The target is a bacterial DUF3806 domain-containing protein: MKTQVRFRSKKFPPYESEEEQLNPGIWGKRLAEYLATRLAEKGIETGEINAEDWGWFLPIKTTGPAIALCCGHQDGEDDEFLCFSEPSTPVVRKLFNKVDLTPQLSRLLGAIEQILASDPDVREVVWEEPR

The starting binder is a nanobody: QVQLQESGGGLVQAGGSLRLSCAASGYTSTILKNGWYRQAPGKEREFVAAIYVFRGTNYADSVKGRFTISRDNAKNTVYLQMNSLKPEDTAVYYCAAKVFSGNKDDYWGQGTQVTVSS

Predicted starting complex, target first:
Amino acid sequence: MKTQVRFRSKKFPPYESEEEQLNPGIWGKRLAEYLATRLAEKGIETGEINAEDWGWFLPIKTTGPAIALCCGHQDGEDDEFLCFSEPSTPVVRKLFNKVDLTPQLSRLLGAIEQILASDPDVREVVWEEPR
Amino acid sequence: QVQLQESGGGLVQAGGSLRLSCAASGYTSTILKNGWYRQAPGKEREFVAAIYVFRGTNYADSVKGRFTISRDNAKNTVYLQMNSLKPEDTAVYYCAAKVFSGNKDDYWGQGTQVTVSS
């Protein structure tokens, strides 16, 4: 399952002091906010956007196992971004069982594809297998 | 569930170089951060370098300009290139990986000894 997406956009510059909050060359708060807003419009609720030393973490509200998005500027040009799901594969082990998250991840990732494809300021959208 | 294995340690003269490797296996989640830490006898473990999923890097001041962290995603391996080594760099070097948000580094290797002789 392709759970990682790279794309280009000039809509998501860093906030002032954002790199000081995380690390030099790491930002993506505007992207996380954009996705949270657009996902909510599609009936997918999110939790609080969290800063991490590696990027931005956007929890997805679910009644089942935890799902989230990891968002950030991809090193290189300032308009390069990467977003991927946590978990990055649809079948996960929880205690004594395998849990298949294919329906939940397909809904989330499908919504993200629609959001990115419908935005004329988003270019070069490429979906990939997990790293 | 992630297994980390360091290699490349050894004995080297001051001014020399070593390259450490950290191979990762047995994981199902994207690694958010890889780090190198070191611990000298009688001292606390200290941060050396990190590489992040979005490719930023960070270095301890004591190693900037001498050490370089890199990652080969195809081999699932992180490297620490250590140049201009000093006796003060003598330590056990540990690699670590973070796979879960909001938690400390989740997985650690067993360490590899680096000894820099004068």

The target site spans strands carrying Glu52, Phe57, Phe84 and Glu86, and loops carrying Ile26, Asp53, Trp54 and Ser88. Residues are numbered sequentially along each chain, without an antibody scheme. Every structure and binding outcome here is computed, not measured. Each variant is compared with the parent sequence, the best design up to that point.

How does leucine in place of Lys98, in the binder's CDR3, alter the interaction? Prediction: it is diminished. Lys98 forms a salt bridge with target Asp53, which leucine cannot do, and the variant has no reliable pose.

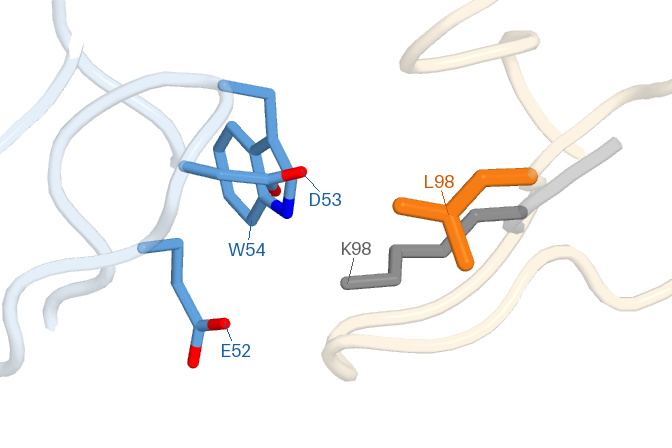
Leucine (orange) replaces Lys98 (gray) near target Glu52, Asp53 and Trp54 (blue). The close-ups each come from a single predicted structure, whose polar contacts are dashed; a bond that most other predictions lack is treated as absent in the text.

Would you keep or drop arginine in place of CDR3's Ser101? Prediction: either way, binding hardly shifts, so the parent stays. Arginine still rests against target Phe57, while the hydrogen bonds from binder Ser101 and Gly102 to target Glu52 disappear. They seem dispensable here.

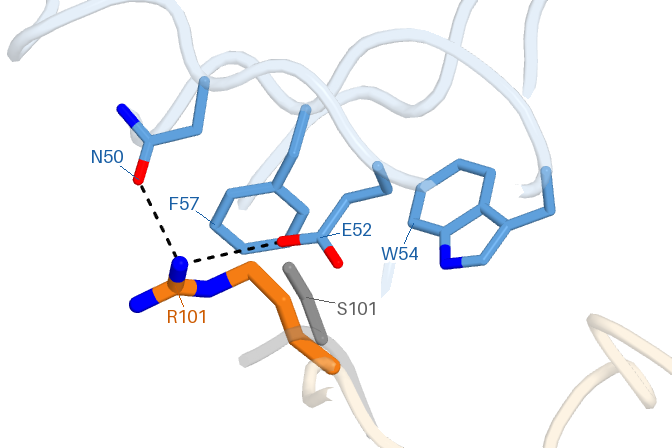
Arginine replaces Ser101 near target Glu52 and Phe57.

Does leucine in place of CDR2's Phe54 leave binding unchanged? Prediction: no, it falls sharply. The ring nestles among target Trp54, Gly55, Cys71, Gly72, Leu82 and Phe84. The variant has no dependable pose, perhaps because leucine cannot fill that space like a flat aromatic.

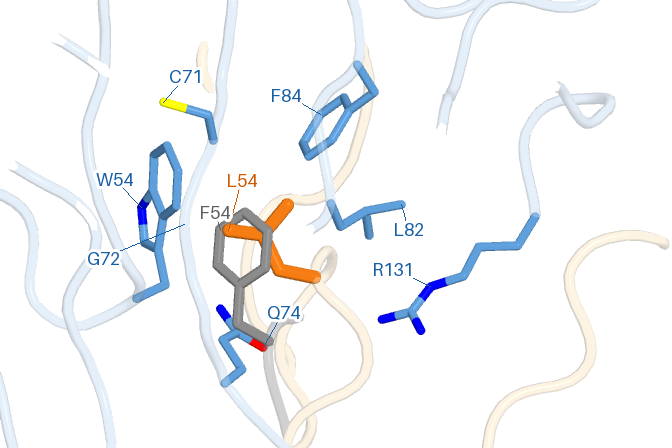
Leucine replaces Phe54 near target Trp54, Leu82 and Phe84.

Would asparagine in place of CDR1's Lys33 hurt the binder's grip? Prediction: yes, severely. Lys33 also pairs with target Asp53, and no trustworthy pose emerges without it. Asparagine probably lacks both the reach and the charge.

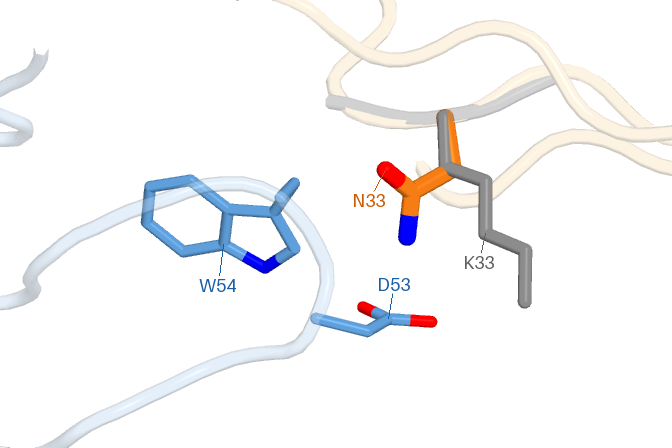
Asparagine replaces Lys33 near target Asp53 and Trp54, overlaid on the parent's pose.

Is the variant with aspartate in place of CDR3's Gly102 a stronger or weaker binder? Prediction: about on par, and the parent stays. Glycine's backbone bond to target Glu52 goes, and aspartate finds no lasting partner. New contacts from binder Thr30 and Phe100 to target Glu86 may offset this and other losses.

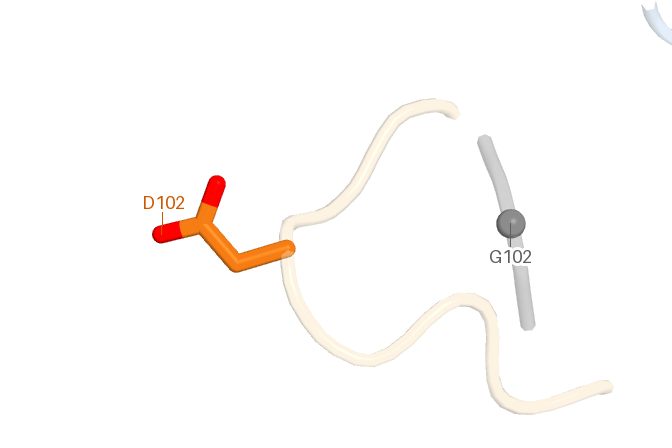
Aspartate replaces Gly102, with the parent overlaid on the new pose and no target residue close enough to draw.

With glutamine in place of CDR1's Ser29, is binding tightened or loosened? Prediction: tightened. Serine only grazes target Glu86 and Ser88. Glutamine lies against target Pro87 and hydrogen-bonds to Ser88 and Thr89, including their backbones. Its longer polar side chain appears to bridge the gap to this loop. This variant becomes the parent.

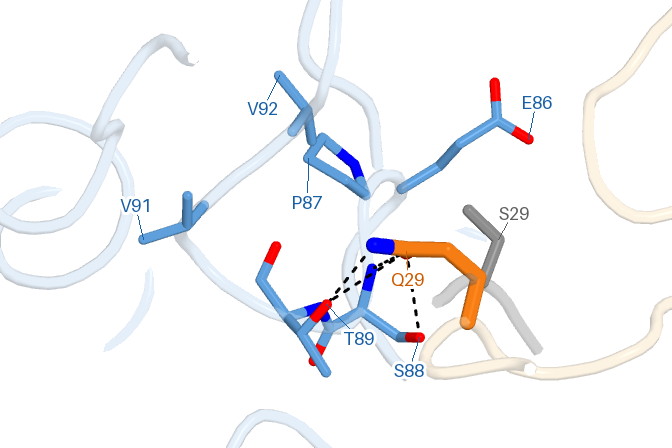
Glutamine replaces Ser29 near target Pro87, Ser88 and Thr89.

What does tyrosine in place of CDR1's Leu32 do to the interaction? Prediction: it is diminished. Tyrosine keeps leucine's contacts with target Trp54 and Phe84, adds Cys70 and hydrogen-bonds to Glu86. However, binder Gln29 and Thr30 lose part of their hold on the target's Pro87–Ser88 stretch, suggesting that the larger ring displaces CDR1.

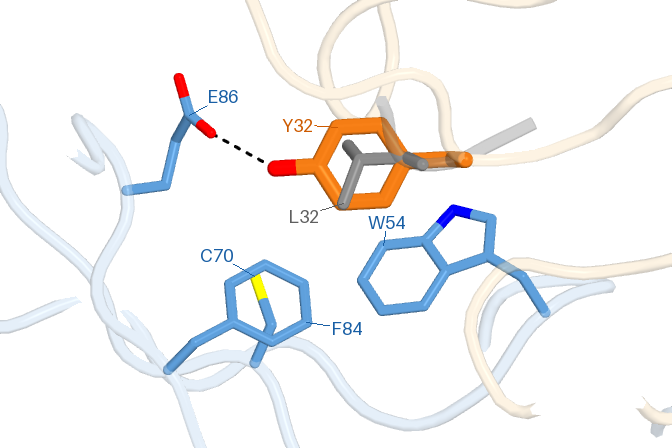
Tyrosine replaces Leu32 near target Trp54, Cys70, Phe84 and Glu86.

Is isoleucine in place of CDR2's Tyr52 worth keeping? Prediction: no, binding suffers greatly. Tyrosine lies across target Asn23, Ile26, Asp53 and Trp54. Isoleucine yields no convincing pose, and is probably a poor shape for this broad, partly polar patch.

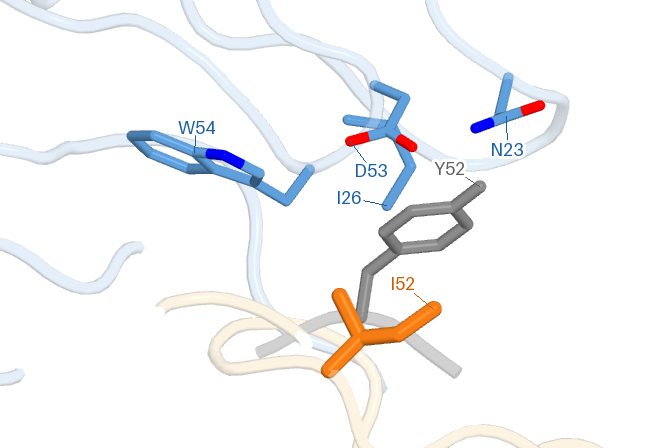
Isoleucine replaces Tyr52 near target Asn23, Ile26, Asp53 and Trp54.

Is binding unchanged with isoleucine in place of CDR3's Val99? Prediction: yes, essentially, so the parent stays. Both residues merely brush target Glu86, leaving the extra carbon little to do.

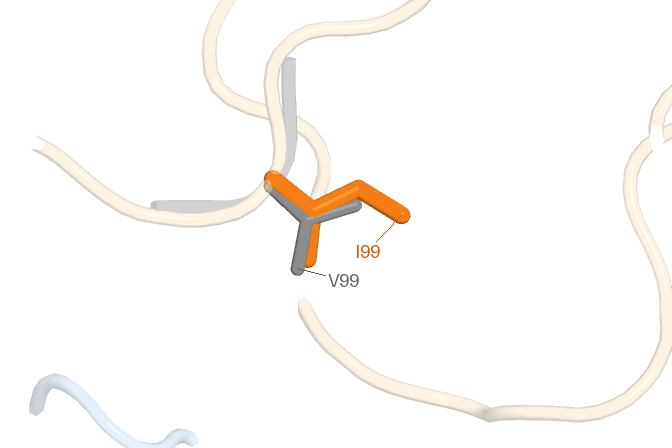
Isoleucine replaces Val99, with no target residue close enough to draw.

Would alanine in place of CDR2's Gly56 weaken the grip? Prediction: no, it improves it. Glycine scarcely meets target Pro24 and Ile26, whereas alanine's methyl settles against Ile26, a plausible hydrophobic gain. Nearby, binder Tyr52 gains a hydrogen bond to target Asn23, and binder Phe54 a backbone bond to target Asp75. Ala56 is carried forward.

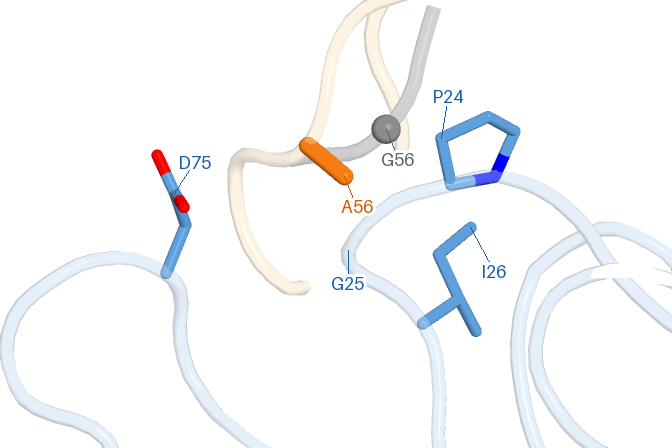
Alanine replaces Gly56 near target Pro24 and Ile26.

Do glycine in place of CDR2's Arg55 and alanine in place of CDR3's Ser101 together make a stronger or weaker binder? Prediction: stronger. Glycine gives up arginine's contact with target Gln74 and its bond to the Asp75 backbone. Alanine preserves serine's contact with target Phe57 and backbone bond to Glu86. The contacts don't explain the gain, and neither edit can be credited alone. Both join the parent sequence.

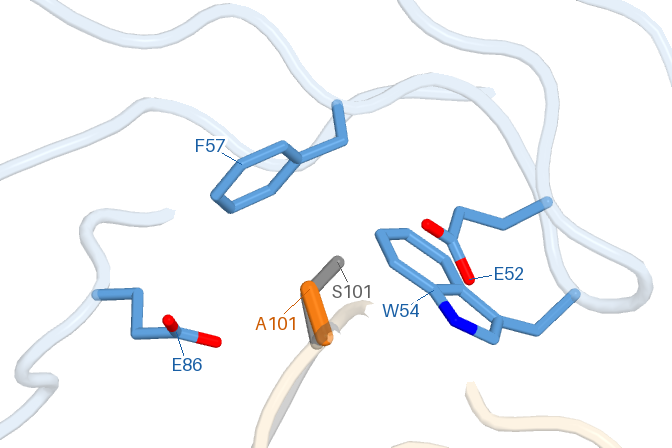
Alanine replaces Ser101 near target Phe57 and Glu86.

Does isoleucine in place of CDR1's Leu32 tighten or loosen binding? Prediction: it loosens it greatly, with no reliable pose. Leucine fits against target Trp54 and Phe84. Isoleucine is the same size but branches closer to the backbone, so shape seems to matter as well as hydrophobicity.

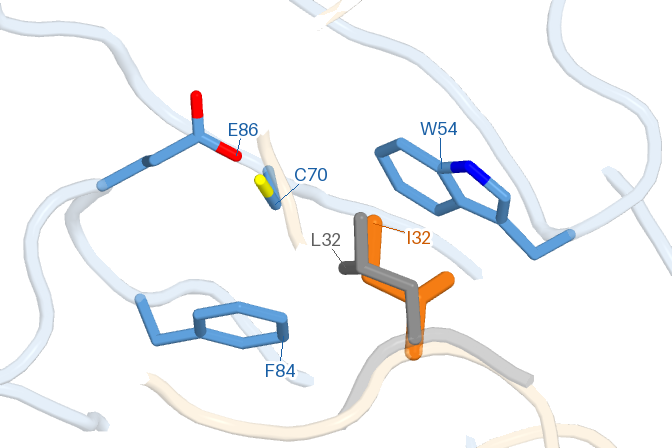
Isoleucine replaces Leu32 near target Trp54 and Phe84, overlaid on the parent's pose.

How does serine in place of CDR2's Asn58 affect the interaction? Prediction: it is about the same, and the parent stays. Asn58 by now only skims target Asn23, so little is lost when serine makes no consistent contact.

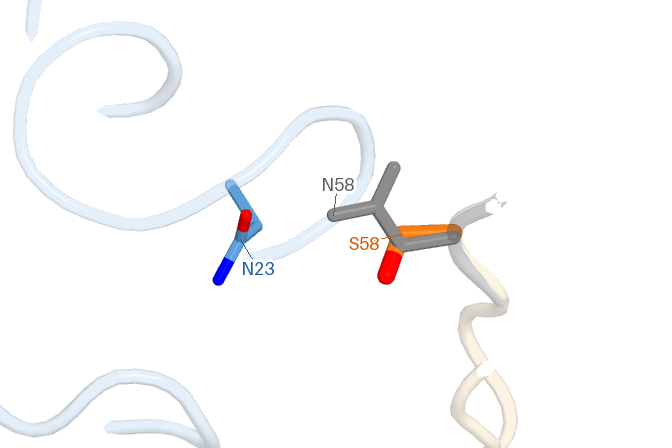
Serine replaces Asn58 near target Asn23.

Would you keep or drop phenylalanine in place of Gln29 together with isoleucine in place of Leu32, both in CDR1? Prediction: drop them, as binding suffers badly. Phenylalanine loses glutamine's hold on target Pro87, Ser88 and Thr89, while isoleucine retains Trp54 but loses Phe84. Isoleucine alone already carries a large predicted cost, so phenylalanine's share is unclear.

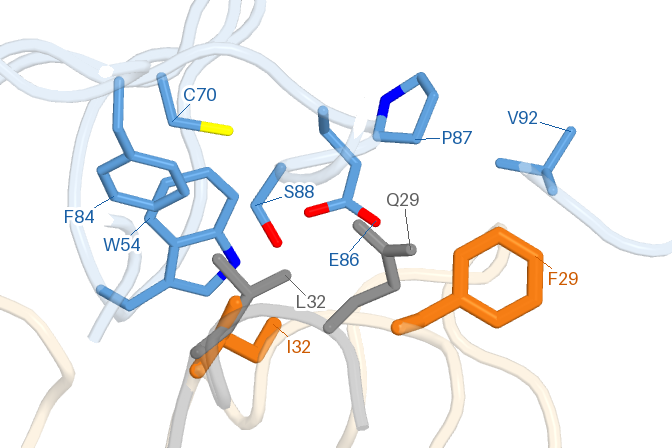
Phenylalanine and isoleucine replace Gln29 and Leu32 near target Trp54, Phe84, Pro87 and Ser88.

Do tryptophan in place of CDR2's Tyr52 and isoleucine in place of CDR3's Phe100 leave binding unchanged? Prediction: no, it drops steeply, and the pose is uncertain. Tyr52 covers target Ile26, Asp53 and Trp54, while Phe100 hardly reaches target Glu86. That makes the bulkier tryptophan the likelier cause, though neither edit is tested alone.

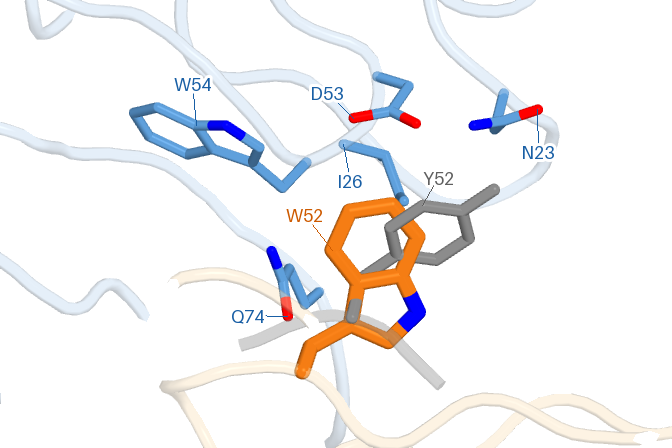
Tryptophan replaces Tyr52 near target Ile26, Asp53 and Trp54.

Would serine in place of CDR1's Leu32 hurt the grip? Prediction: yes, greatly, and no credible pose is found. Small, polar serine is unlikely to cover target Trp54 and Phe84 as leucine does. Together with tyrosine and isoleucine, it points to a closely fitted hydrophobic position.

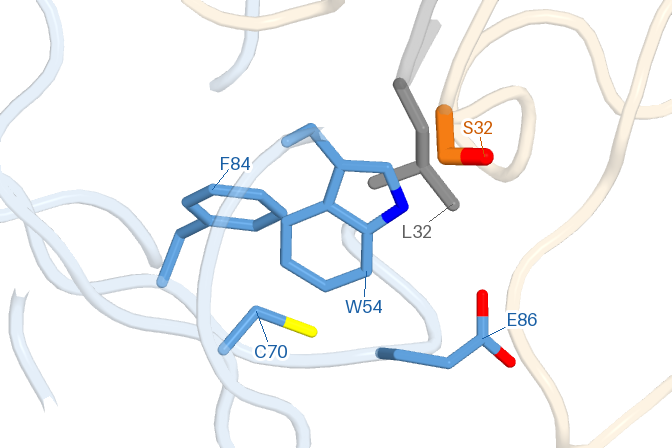
Serine replaces Leu32 near target Trp54 and Phe84.

Does tyrosine in place of CDR2's Phe54 give a stronger or weaker binder? Prediction: far weaker, with no dependable pose. Phenylalanine occupies the pocket around target Trp54, Leu82 and Phe84, while its backbone bonds to target Gln74 and Asp75. The added hydroxyl may find neither room nor a partner there.

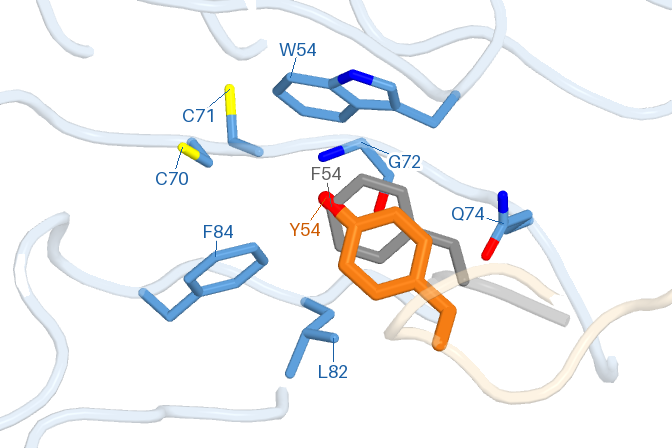
Tyrosine replaces Phe54 near target Trp54, Cys71, Leu82 and Phe84.

With histidine in place of CDR3's Ala101, is binding tightened or loosened? Prediction: greatly loosened. Histidine still meets target Phe57 but loses the backbone bond to Glu86. Binder Gln29 also loses hydrogen bonds to target Ser88 and Thr89, although binder Lys98 regains its salt bridge to target Asp53. Arginine is tolerated here in an earlier parent, so bulk alone is an incomplete explanation.

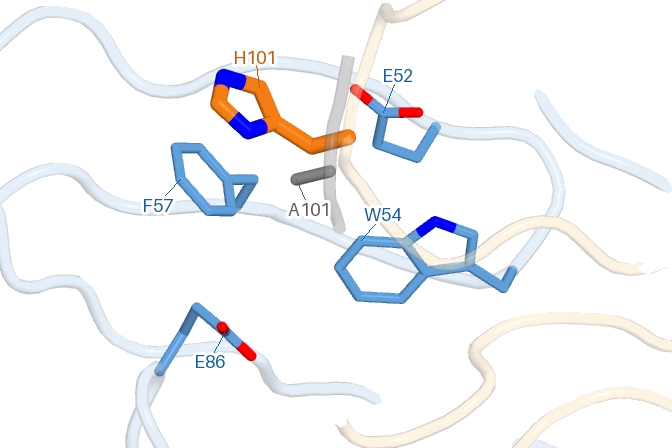
Histidine replaces Ala101 near target Phe57 and Glu86.

The best design carries Gln29, Gly55, Ala56 and Ala101. It has a confidently modelled interface and is predicted to bind far better than the start: QVQLQESGGGLVQAGGSLRLSCAASGYTQTILKNGWYRQAPGKEREFVAAIYVFGATNYADSVKGRFTISRDNAKNTVYLQMNSLKPEDTAVYYCAAKVFAGNKDDYWGQGTQVTVSS

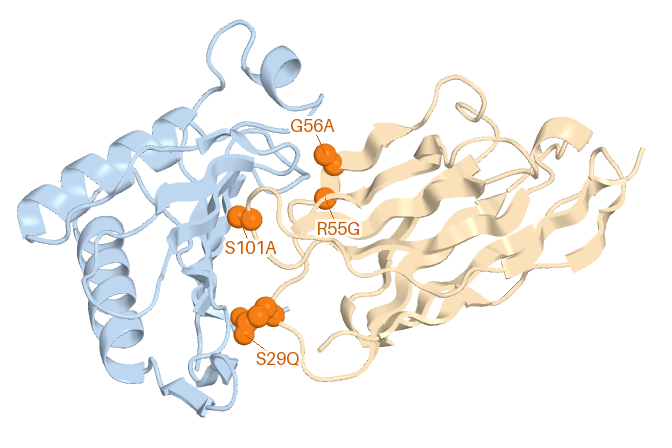
The final complex shows the target in pale blue, the binder in pale orange and the changed side chains as orange spheres.

For this target, the predictions favor a closely fitted hydrophobic core around its Trp54 and Phe84, supplied by the binder's Leu32, Tyr52 and Phe54. They also favor the binder's lysines: Lys33 pairs with target Asp53, and Lys98, initially paired with it too, ends up against target Trp54.

Around that core, the models prefer a long polar glutamine at binder position 29 for the target's Pro87–Thr89 loop, and a small methyl at binder position 56 for target Ile26. The binder's Gly55 and Ala101 are favored as a pair, while its positions 58, 99 and 102 tolerate the edits tried.

The predictions argue against neutralizing either lysine, placing histidine at binder position 101, or reshaping the core, where even swaps as mild as leucine to isoleucine or phenylalanine to tyrosine carry a large computed cost.